# Tuning a nanobody against cytochrome c oxidase assembly factor 6

The target is cytochrome c oxidase assembly factor 6 from Pneumocystis, or possibly one domain of it: MISIVNIPPTKSQRERCWEARDIFFQCLDKHSIVNPMTQIEKIHSLCSSEEENFRNNCAKSWIEYFKKKRVIDFQKGFYEKLK

The starting nanobody is: DVQLVESGGGLVQAGGSLRVSCAASGRTFGIFWMGWFRQAPGKEREFVAAINWFNGNTYYADSVKGRFTISRDSAKNTVYLQMNSLKPEDTAVYYCAALDYRTGGPFETAKSYKYWGQGTQVTVSS

This is the structural model for those sequences.
């Protein structure tokens, strides 16, 4: 039996994934990379450690979801400004 | 074509405050960053602050952190730079700049920005 007397509080897996996402997306923002699914070589050159951290802390399905959502959100913002 | 017009520059005593504004017009739908740069006499243009137009995240040069605040009014396509605790070394021409996402590039680098205003003079007296 593992001792439970001094087990520190654990950060939820969801919070770790969101934190890694935010770090990766901030790197994309800093280099003005909008679509992470089409600019792979640029990301590998400029944000590879942040992408690896994102991959290591989020399930693959969540990674795909967040990348797609990023693109959709930017496209929606562009269309709304055209009004 | 994006047009940027700065306003609000002037003379202020050290320790004082000043707010400069930048109104953007024209084909603004591609803007990803709005930034402020400054150029003092005999010096290169330097990054001051930037705001991401979609998520609102802000970034500052170390020399102005805690003293300057960049903000936006998206309804007016306007960016503000609130400058507090001004020092004589803040004296410069302040330029507003816009980065279109299709150009790409880092937000701290002047070359990344395609559109520039004419500048507004800020002078801080001792």
């Amino acid at each position: 039996m593992i001792s439970i007397v001094n087990i520190p509080p654990t950060k939820s897996q969801r919070e770790r994934c969101w934190e890694a996402r935010d770090i990766f997306f901030q790197c994309l923002d800093k280099h003005s990379i909008v679509n992470p699914m089409t600019q792979i070589e640029k990301i590998h050159s400029l944000c590879s450690s942040e992408e690896e951290n994102f991959r290591n802390n989020c399930a693959k399905s969540w990674i795909e979801y967040f990348k797609k959502k990023r693109v959709i959100d930017f496209q929606k913002g562009f269309y709304e400004k055209l009004k | 074509d994006v047009q940027l017009v700065e306003s609000g520059g002037g003379l202020v005593q050290a320790g004082g405050s000043l707010r400069v504004s930048c109104a953007a017009s024209g084909r603004t739908f591609g803007i990803f960053w709005m930034g402020w740069f400054r150029q003092a006499p005999g010096k290169e243009r330097e990054f001051v602050a930037a705001i991401n137009w979609f998520n609102g995240n802000t970034y500052y040069a170390d020399s102005v952190k805690g003293r300057f605040t960049i903000s936006r009014d998206s309804a007016k396509n306007t960016v503000y730079l609130q400058m507090n605790s001004l020092k004589p070394e803040d004296t410069a021409v302040y330029y507003c700049a816009a980065l279109d996402y299709r150009t790409g590039g880092p937000f701290e680098t002047a070359k990344s920005y395609k559109y520039w205003g004419q500048g507004t003079q800020v002078t801080v007296s001792s």

Numbering runs sequentially along each chain, with no antibody scheme applied. The site has two parts. Target D29, K30, H31 and S32 form a polar stretch where a helix gives way to a loop, while target V34, F74, F78 and L82 offer a hydrophobic surface, with K81 alongside. All three binding loops of the nanobody, CDR1, CDR2 and CDR3, reach this site.

Every structure and outcome here is a computational estimate, and none has been measured. Each round mutates the baseline, meaning the best nanobody so far, and is compared with it.

## CDR1 and the hydrophobic surface

Round 1 makes F29V in CDR1 and G104S in CDR3, for a predicted loss. Binder F29 rests against target L82, while G104 only grazes target S32 and K42. The variant has no reliable bound structure, so neither mutation can be singled out, and the starting design remains the baseline.

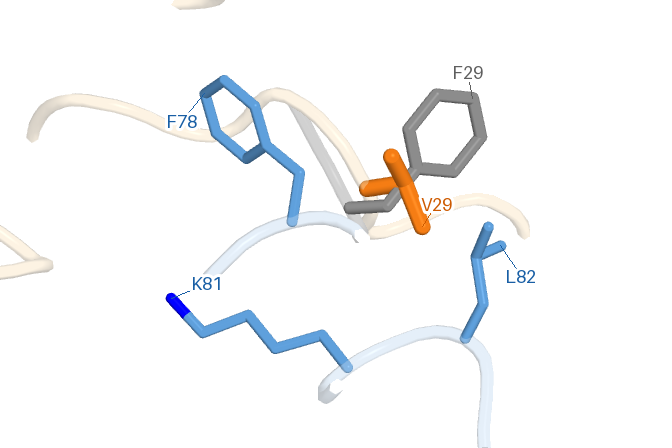
F29V near target F78, K81 and L82, with the old side chain in gray, the new one in orange and target residues in blue. Here and below, any dashes link polar atoms that lie close in one sampled model; only those that persist from model to model count as bonds in the text.

Round 2 makes Y101W in CDR3, and the nanobody is more likely to bind, by the model. Tyrosine lies against target V34 and F78, whereas tryptophan keeps only V34. Elsewhere, binder Y59 gains a hydrogen bond to target Q26, and binder framework residue R72 approaches the similarly charged target K81. These mixed changes do not clearly explain the gain. W101 joins the baseline.

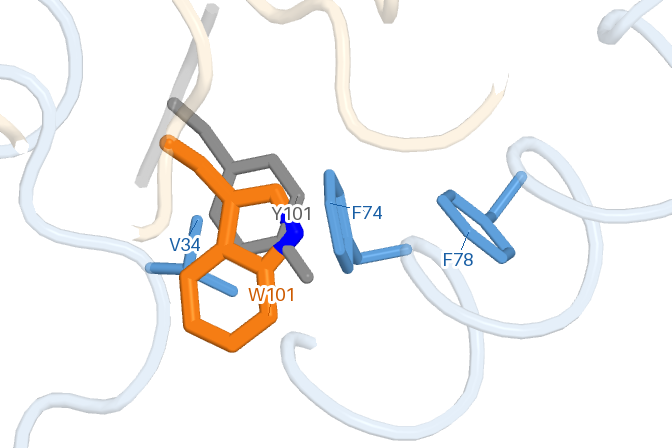
Y101W beside target V34, F74 and F78.

Round 3 combines F29T with N52H and F54I in CDR2, giving a large predicted loss. In the baseline, binder F29 covers target F78 and L82, F54 meets target F74, and N52 brushes target D29. The variant cannot be placed with confidence. Removing two aromatic rings may leave too little contact with the hydrophobic surface.

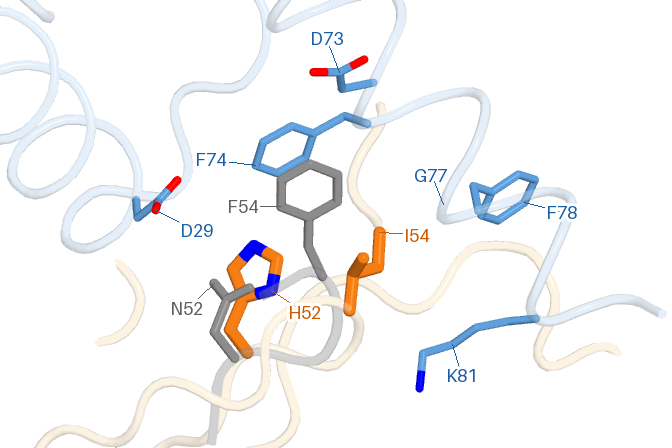
F54I and N52H with target D29, F74 and F78.

Round 4 introduces T28W, F32N and W53M, and the result is expected to be a much weaker binder. Binder T28 has no consistent partner, and W53 only skims target K81. Binder F32, however, spans both parts of the site, touching target D29, S32, V34 and F74. Trading that ring for a small polar amide is the likeliest cause, although no dependable pose confirms it.

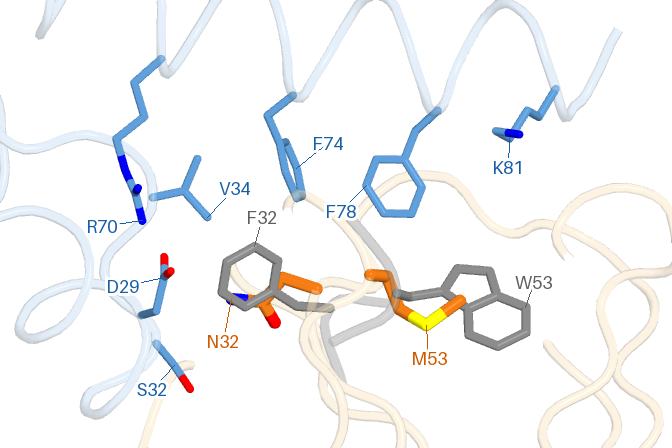
F32N and W53M among target D29, S32, V34, F74 and K81.

## CDR3 on both parts of the site

Round 5 tests F107Y alone, and the variant is less likely to bind, by the model. Both residues lean on target K30 and form a backbone-to-backbone hydrogen bond with it. The added hydroxyl might be costly to shield from water, but the unchanged contacts offer no explanation. F107 stays.

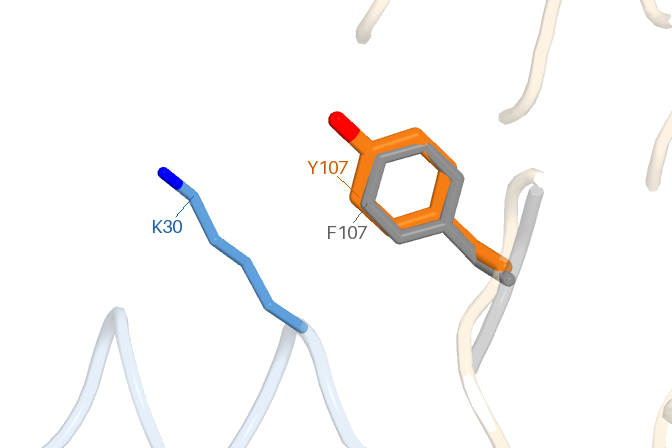
F107Y next to target K30.

Round 6 pairs T28S with W101F for a predicted gain. Position 28, in CDR1, has no steady contact before or after. Where binder W101 reaches only target V34, F101 reaches V34, F74 and F78, suggesting that a compact, nonpolar ring fits this cluster better. That effect is not tested separately, and both mutations enter the baseline.

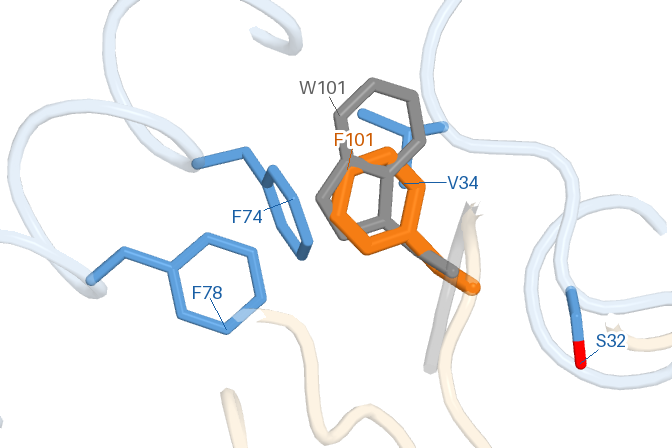
W101F with target S32, V34, F74 and F78.

## Around target D29 and K30

Round 7 brings in G30P in CDR1 and Y59I in CDR2, and the model makes binding much less likely. Binder G30 lightly touches target F78, and Y59 lies against target K30. The variant's placement is uncertain. Proline may restrict a loop shape that glycine allows, and isoleucine lacks the flat face that tyrosine offers a lysine side chain.

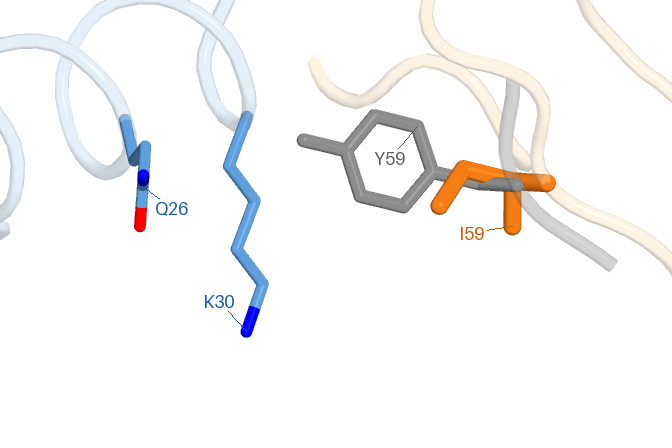
Y59I near target Q26 and K30.

Round 8 combines N55R in CDR2 with F107Y, producing a large predicted loss. Binder N55 hydrogen-bonds to target D29. Arginine turns this into a salt bridge and touches target F74, but also sits near the positive target R70. Binder Y107 keeps its contacts with target K30, while Y59 loses its packing there. A new salt bridge evidently does not guarantee a gain, though the share of each mutation is unclear.

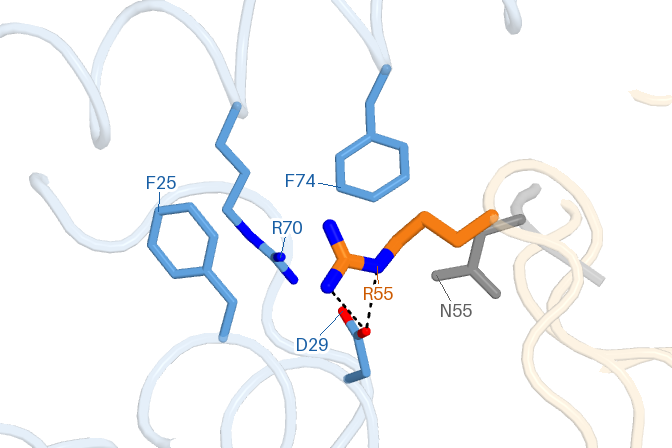
N55R among target F25, D29, R70 and F74.

Round 9 makes W33N, P106D and F107Y, and a much weaker binder is expected. Binder W33, in CDR1, presses against target D29 and hydrogen-bonds to its backbone, while P106 grazes target K30 and H31. No trustworthy pose emerges. Asparagine may be too short to replace the indole, losing proline may loosen CDR3, and F107Y is already unfavorable alone.

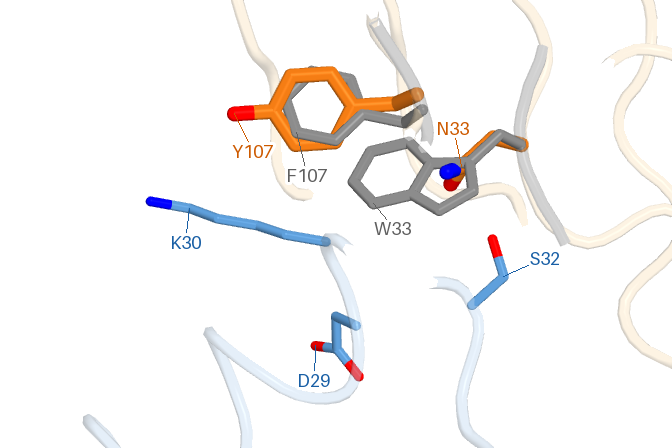
W33N and F107Y, laid onto the earlier design's pose, with target D29, K30 and S32.

Round 10 combines F29A, W53Y and N55R, and the variant is expected to be a stronger binder. Despite its size, A29 keeps the contacts with target F78 and L82 and adds K81. Y53 skims target K81, as tryptophan does. R55 replaces the hydrogen bond to target D29 with packing and a salt bridge, again near target R70, and binder F54 gains contact with R70.

All three mutations carry forward. N55R has now appeared in both a loss and a gain, which shows why a mutation cannot be judged from one combination.

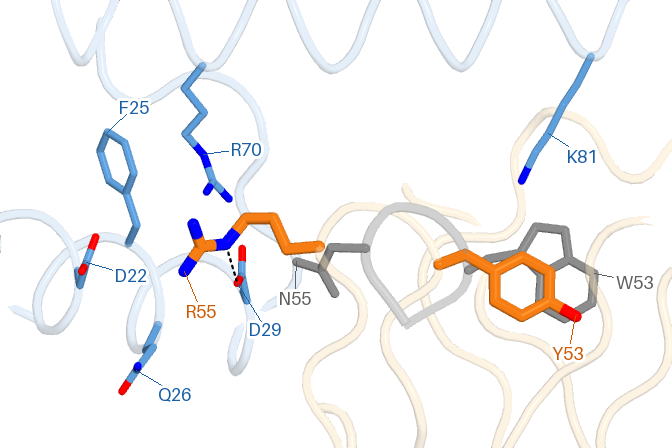
N55R and W53Y with target residues including D29, R70 and K81.

## The rings between the polar and hydrophobic parts

Round 11 introduces F32M, G105S and F107Y, with a large predicted loss. The baseline uses F32 to span target D29, S32, V34 and F74, the G105 backbone to hydrogen-bond with target S32, and F107 to hold target K30. The variant has no reliable pose. Flexible methionine may replace the ring poorly, or serine may distort CDR3, adding to the cost of F107Y.

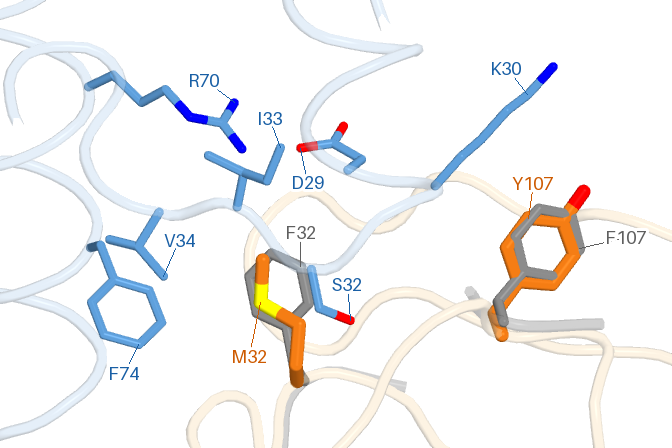
F32M and F107Y beside target D29, K30, S32, V34 and F74.

Round 12 pairs F32L with L99F in CDR3, leaving the nanobody far less likely to bind, by the model. L32 retains target S32 and V34 but loses D29 and F74, while F99 firms up a marginal contact with target S32. Binder N57 gains a hydrogen bond to target D29, yet W33 and F107 lose theirs to the target backbone. One reading is that the F32 ring helps seat the surrounding interface, although the bulkier F99 could also shift it.

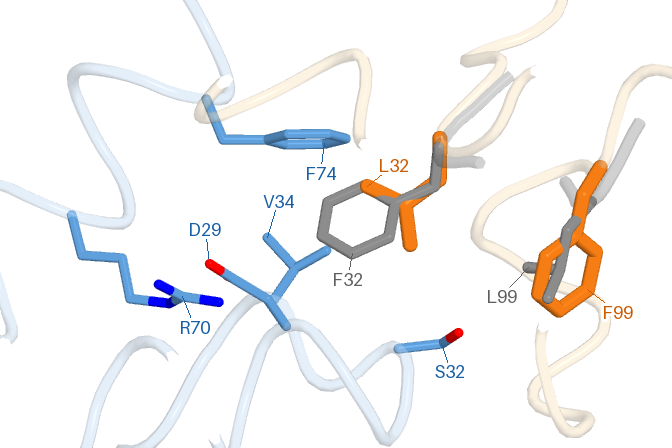
F32L and L99F with target D29, S32, V34, R70 and F74.

Round 13 makes F54P, Y59F and F107W, and the predicted loss is large. Binder F54 lies across target R70, D73 and F74, while Y59 and F107 both meet target K30. The new contacts are uncertain. Proline removes a broad ring and constrains CDR2, which seems the harshest change, but both partners of target K30 change too.

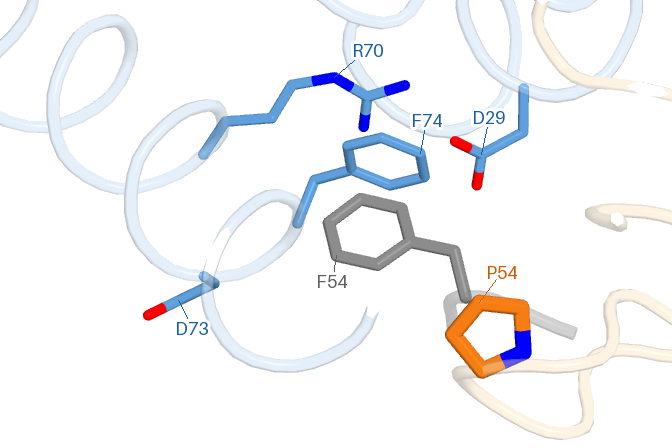
F54P, laid onto the earlier design's pose, near target D29, R70, D73 and F74.

Round 14 combines F32Y, R55M and F101L, yielding what is expected to be a far weaker binder. Binder F32 and F101 share target V34 and F74, and R55 pairs with target D29. The mutations add a hydroxyl to one ring, remove the other and eliminate the charge. Without a credible pose, any of them could be responsible.

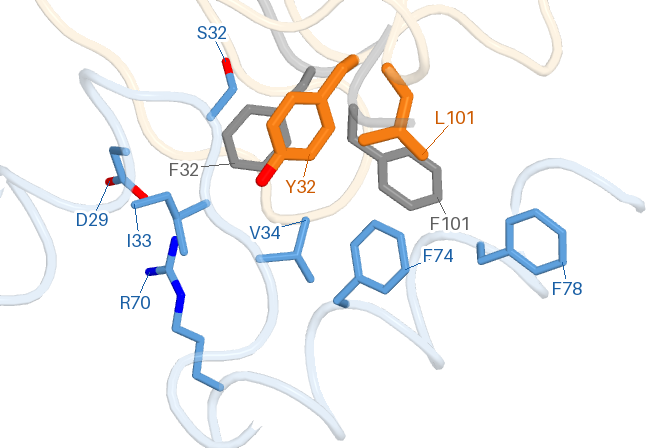
F32Y and F101L among target D29, S32, V34, F74 and F78.

## The salt bridge from CDR2

Round 15 tries R55L with L99M, and binding becomes much less likely, by the model. Binder L99 has only a glancing contact with target S32, whereas R55 packs against target D29 and complements its charge. The variant cannot be positioned reliably, but the old contacts make R55L the stronger suspect.

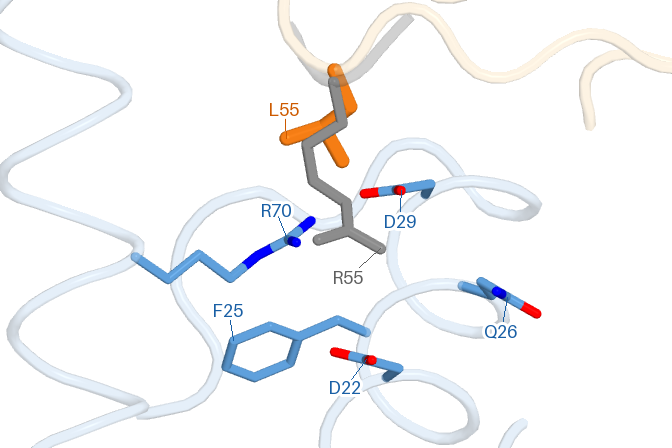
R55L in the double variant, laid onto the earlier design's pose, with target D22, F25, Q26, D29 and R70.

Round 16 makes R55L alone, again with a large predicted loss. No convincing pose is found, so this mutation does the damage even without L99M. Leucine can offer target D29 neither the salt bridge of arginine nor the hydrogen bond of asparagine, which suggests that this carboxylate needs a polar partner.

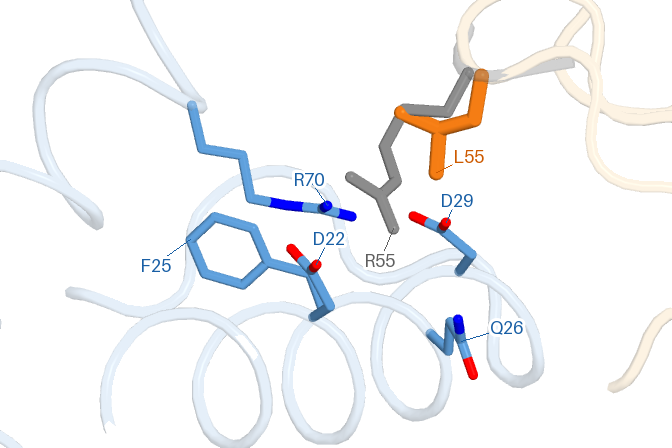
R55L alone, laid onto the earlier design's pose, with target D22, F25, Q26, D29 and R70.

## The contacts around target F78

Round 17 makes A29T in CDR1, and a weaker binder is expected. Alanine touches target F78, K81 and L82, but threonine keeps only L82. Size alone is an unlikely reason, since phenylalanine also packs here. Branching next to the backbone may fit poorly, consistent with the losing combinations that place valine or threonine at this position.

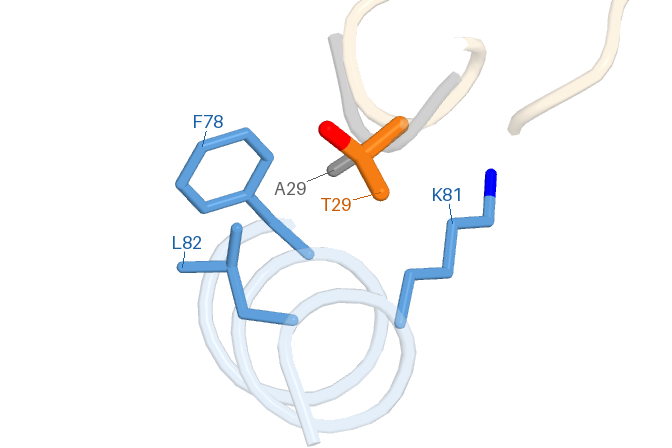
A29T beside target F78, K81 and L82.

Round 18 introduces L99Y, F101K and F107L, all in CDR3, for a large predicted loss. In the baseline, L99 brushes target S32, F101 sits against target V34, F74 and F78, and F107 holds target K30. The variant's pose is unresolved. A charged lysine in the hydrophobic cluster is a plausible cause, though the other mutations may contribute.

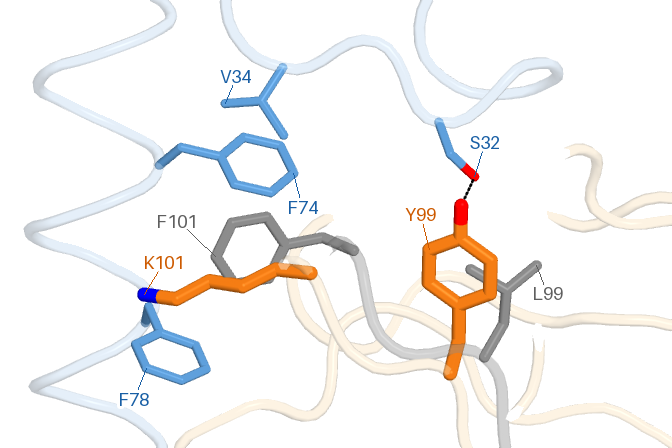
F101K and L99Y with target S32, V34, F74 and F78.

## The whole interface

The best design comes from round 10 and carries T28S, F29A, W53Y, N55R and Y101F relative to the start. By the model, it is far more likely to bind than the starting nanobody, and its interface is predicted with confidence.

Its sequence is: DVQLVESGGGLVQAGGSLRVSCAASGRSAGIFWMGWFRQAPGKEREFVAAINYFRGNTYYADSVKGRFTISRDSAKNTVYLQMNSLKPEDTAVYYCAALDFRTGGPFETAKSYKYWGQGTQVTVSS

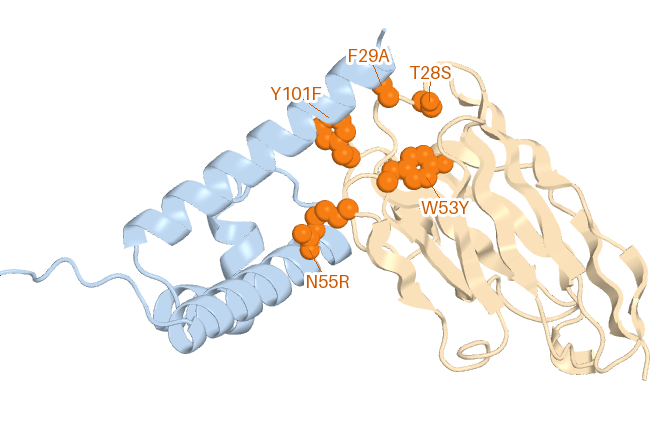
The final complex, with the target in pale blue, the binder in pale orange and side chains that differ from the start as orange spheres.

Over the hydrophobic surface, the predictions favor phenylalanines at binder positions 32, 54 and 101. All three meet target F74, and F32 and F101 also cover target V34. Alanine at binder position 29 suits target F78, K81 and L82 better than threonine does. Binder S28 and Y53 make little or no contact, and their own value is untested.

Along the polar stretch, the predictions favor a hydrogen-bond donor at binder position 55 facing target D29, with arginine in the best combination. They also favor keeping binder W33, G105 and F107 for hydrogen bonds to target D29, S32 and K30, and the rings of Y59 and F107 against target K30.

The clearest mutations to avoid, each a predicted loss on its own, are R55L, F107Y and A29T. Replacing binder F32, W33, F54 or Y59, adding proline at position 30 or 54, and placing a charge at 101 also look unfavorable, although that evidence comes only from combined mutations.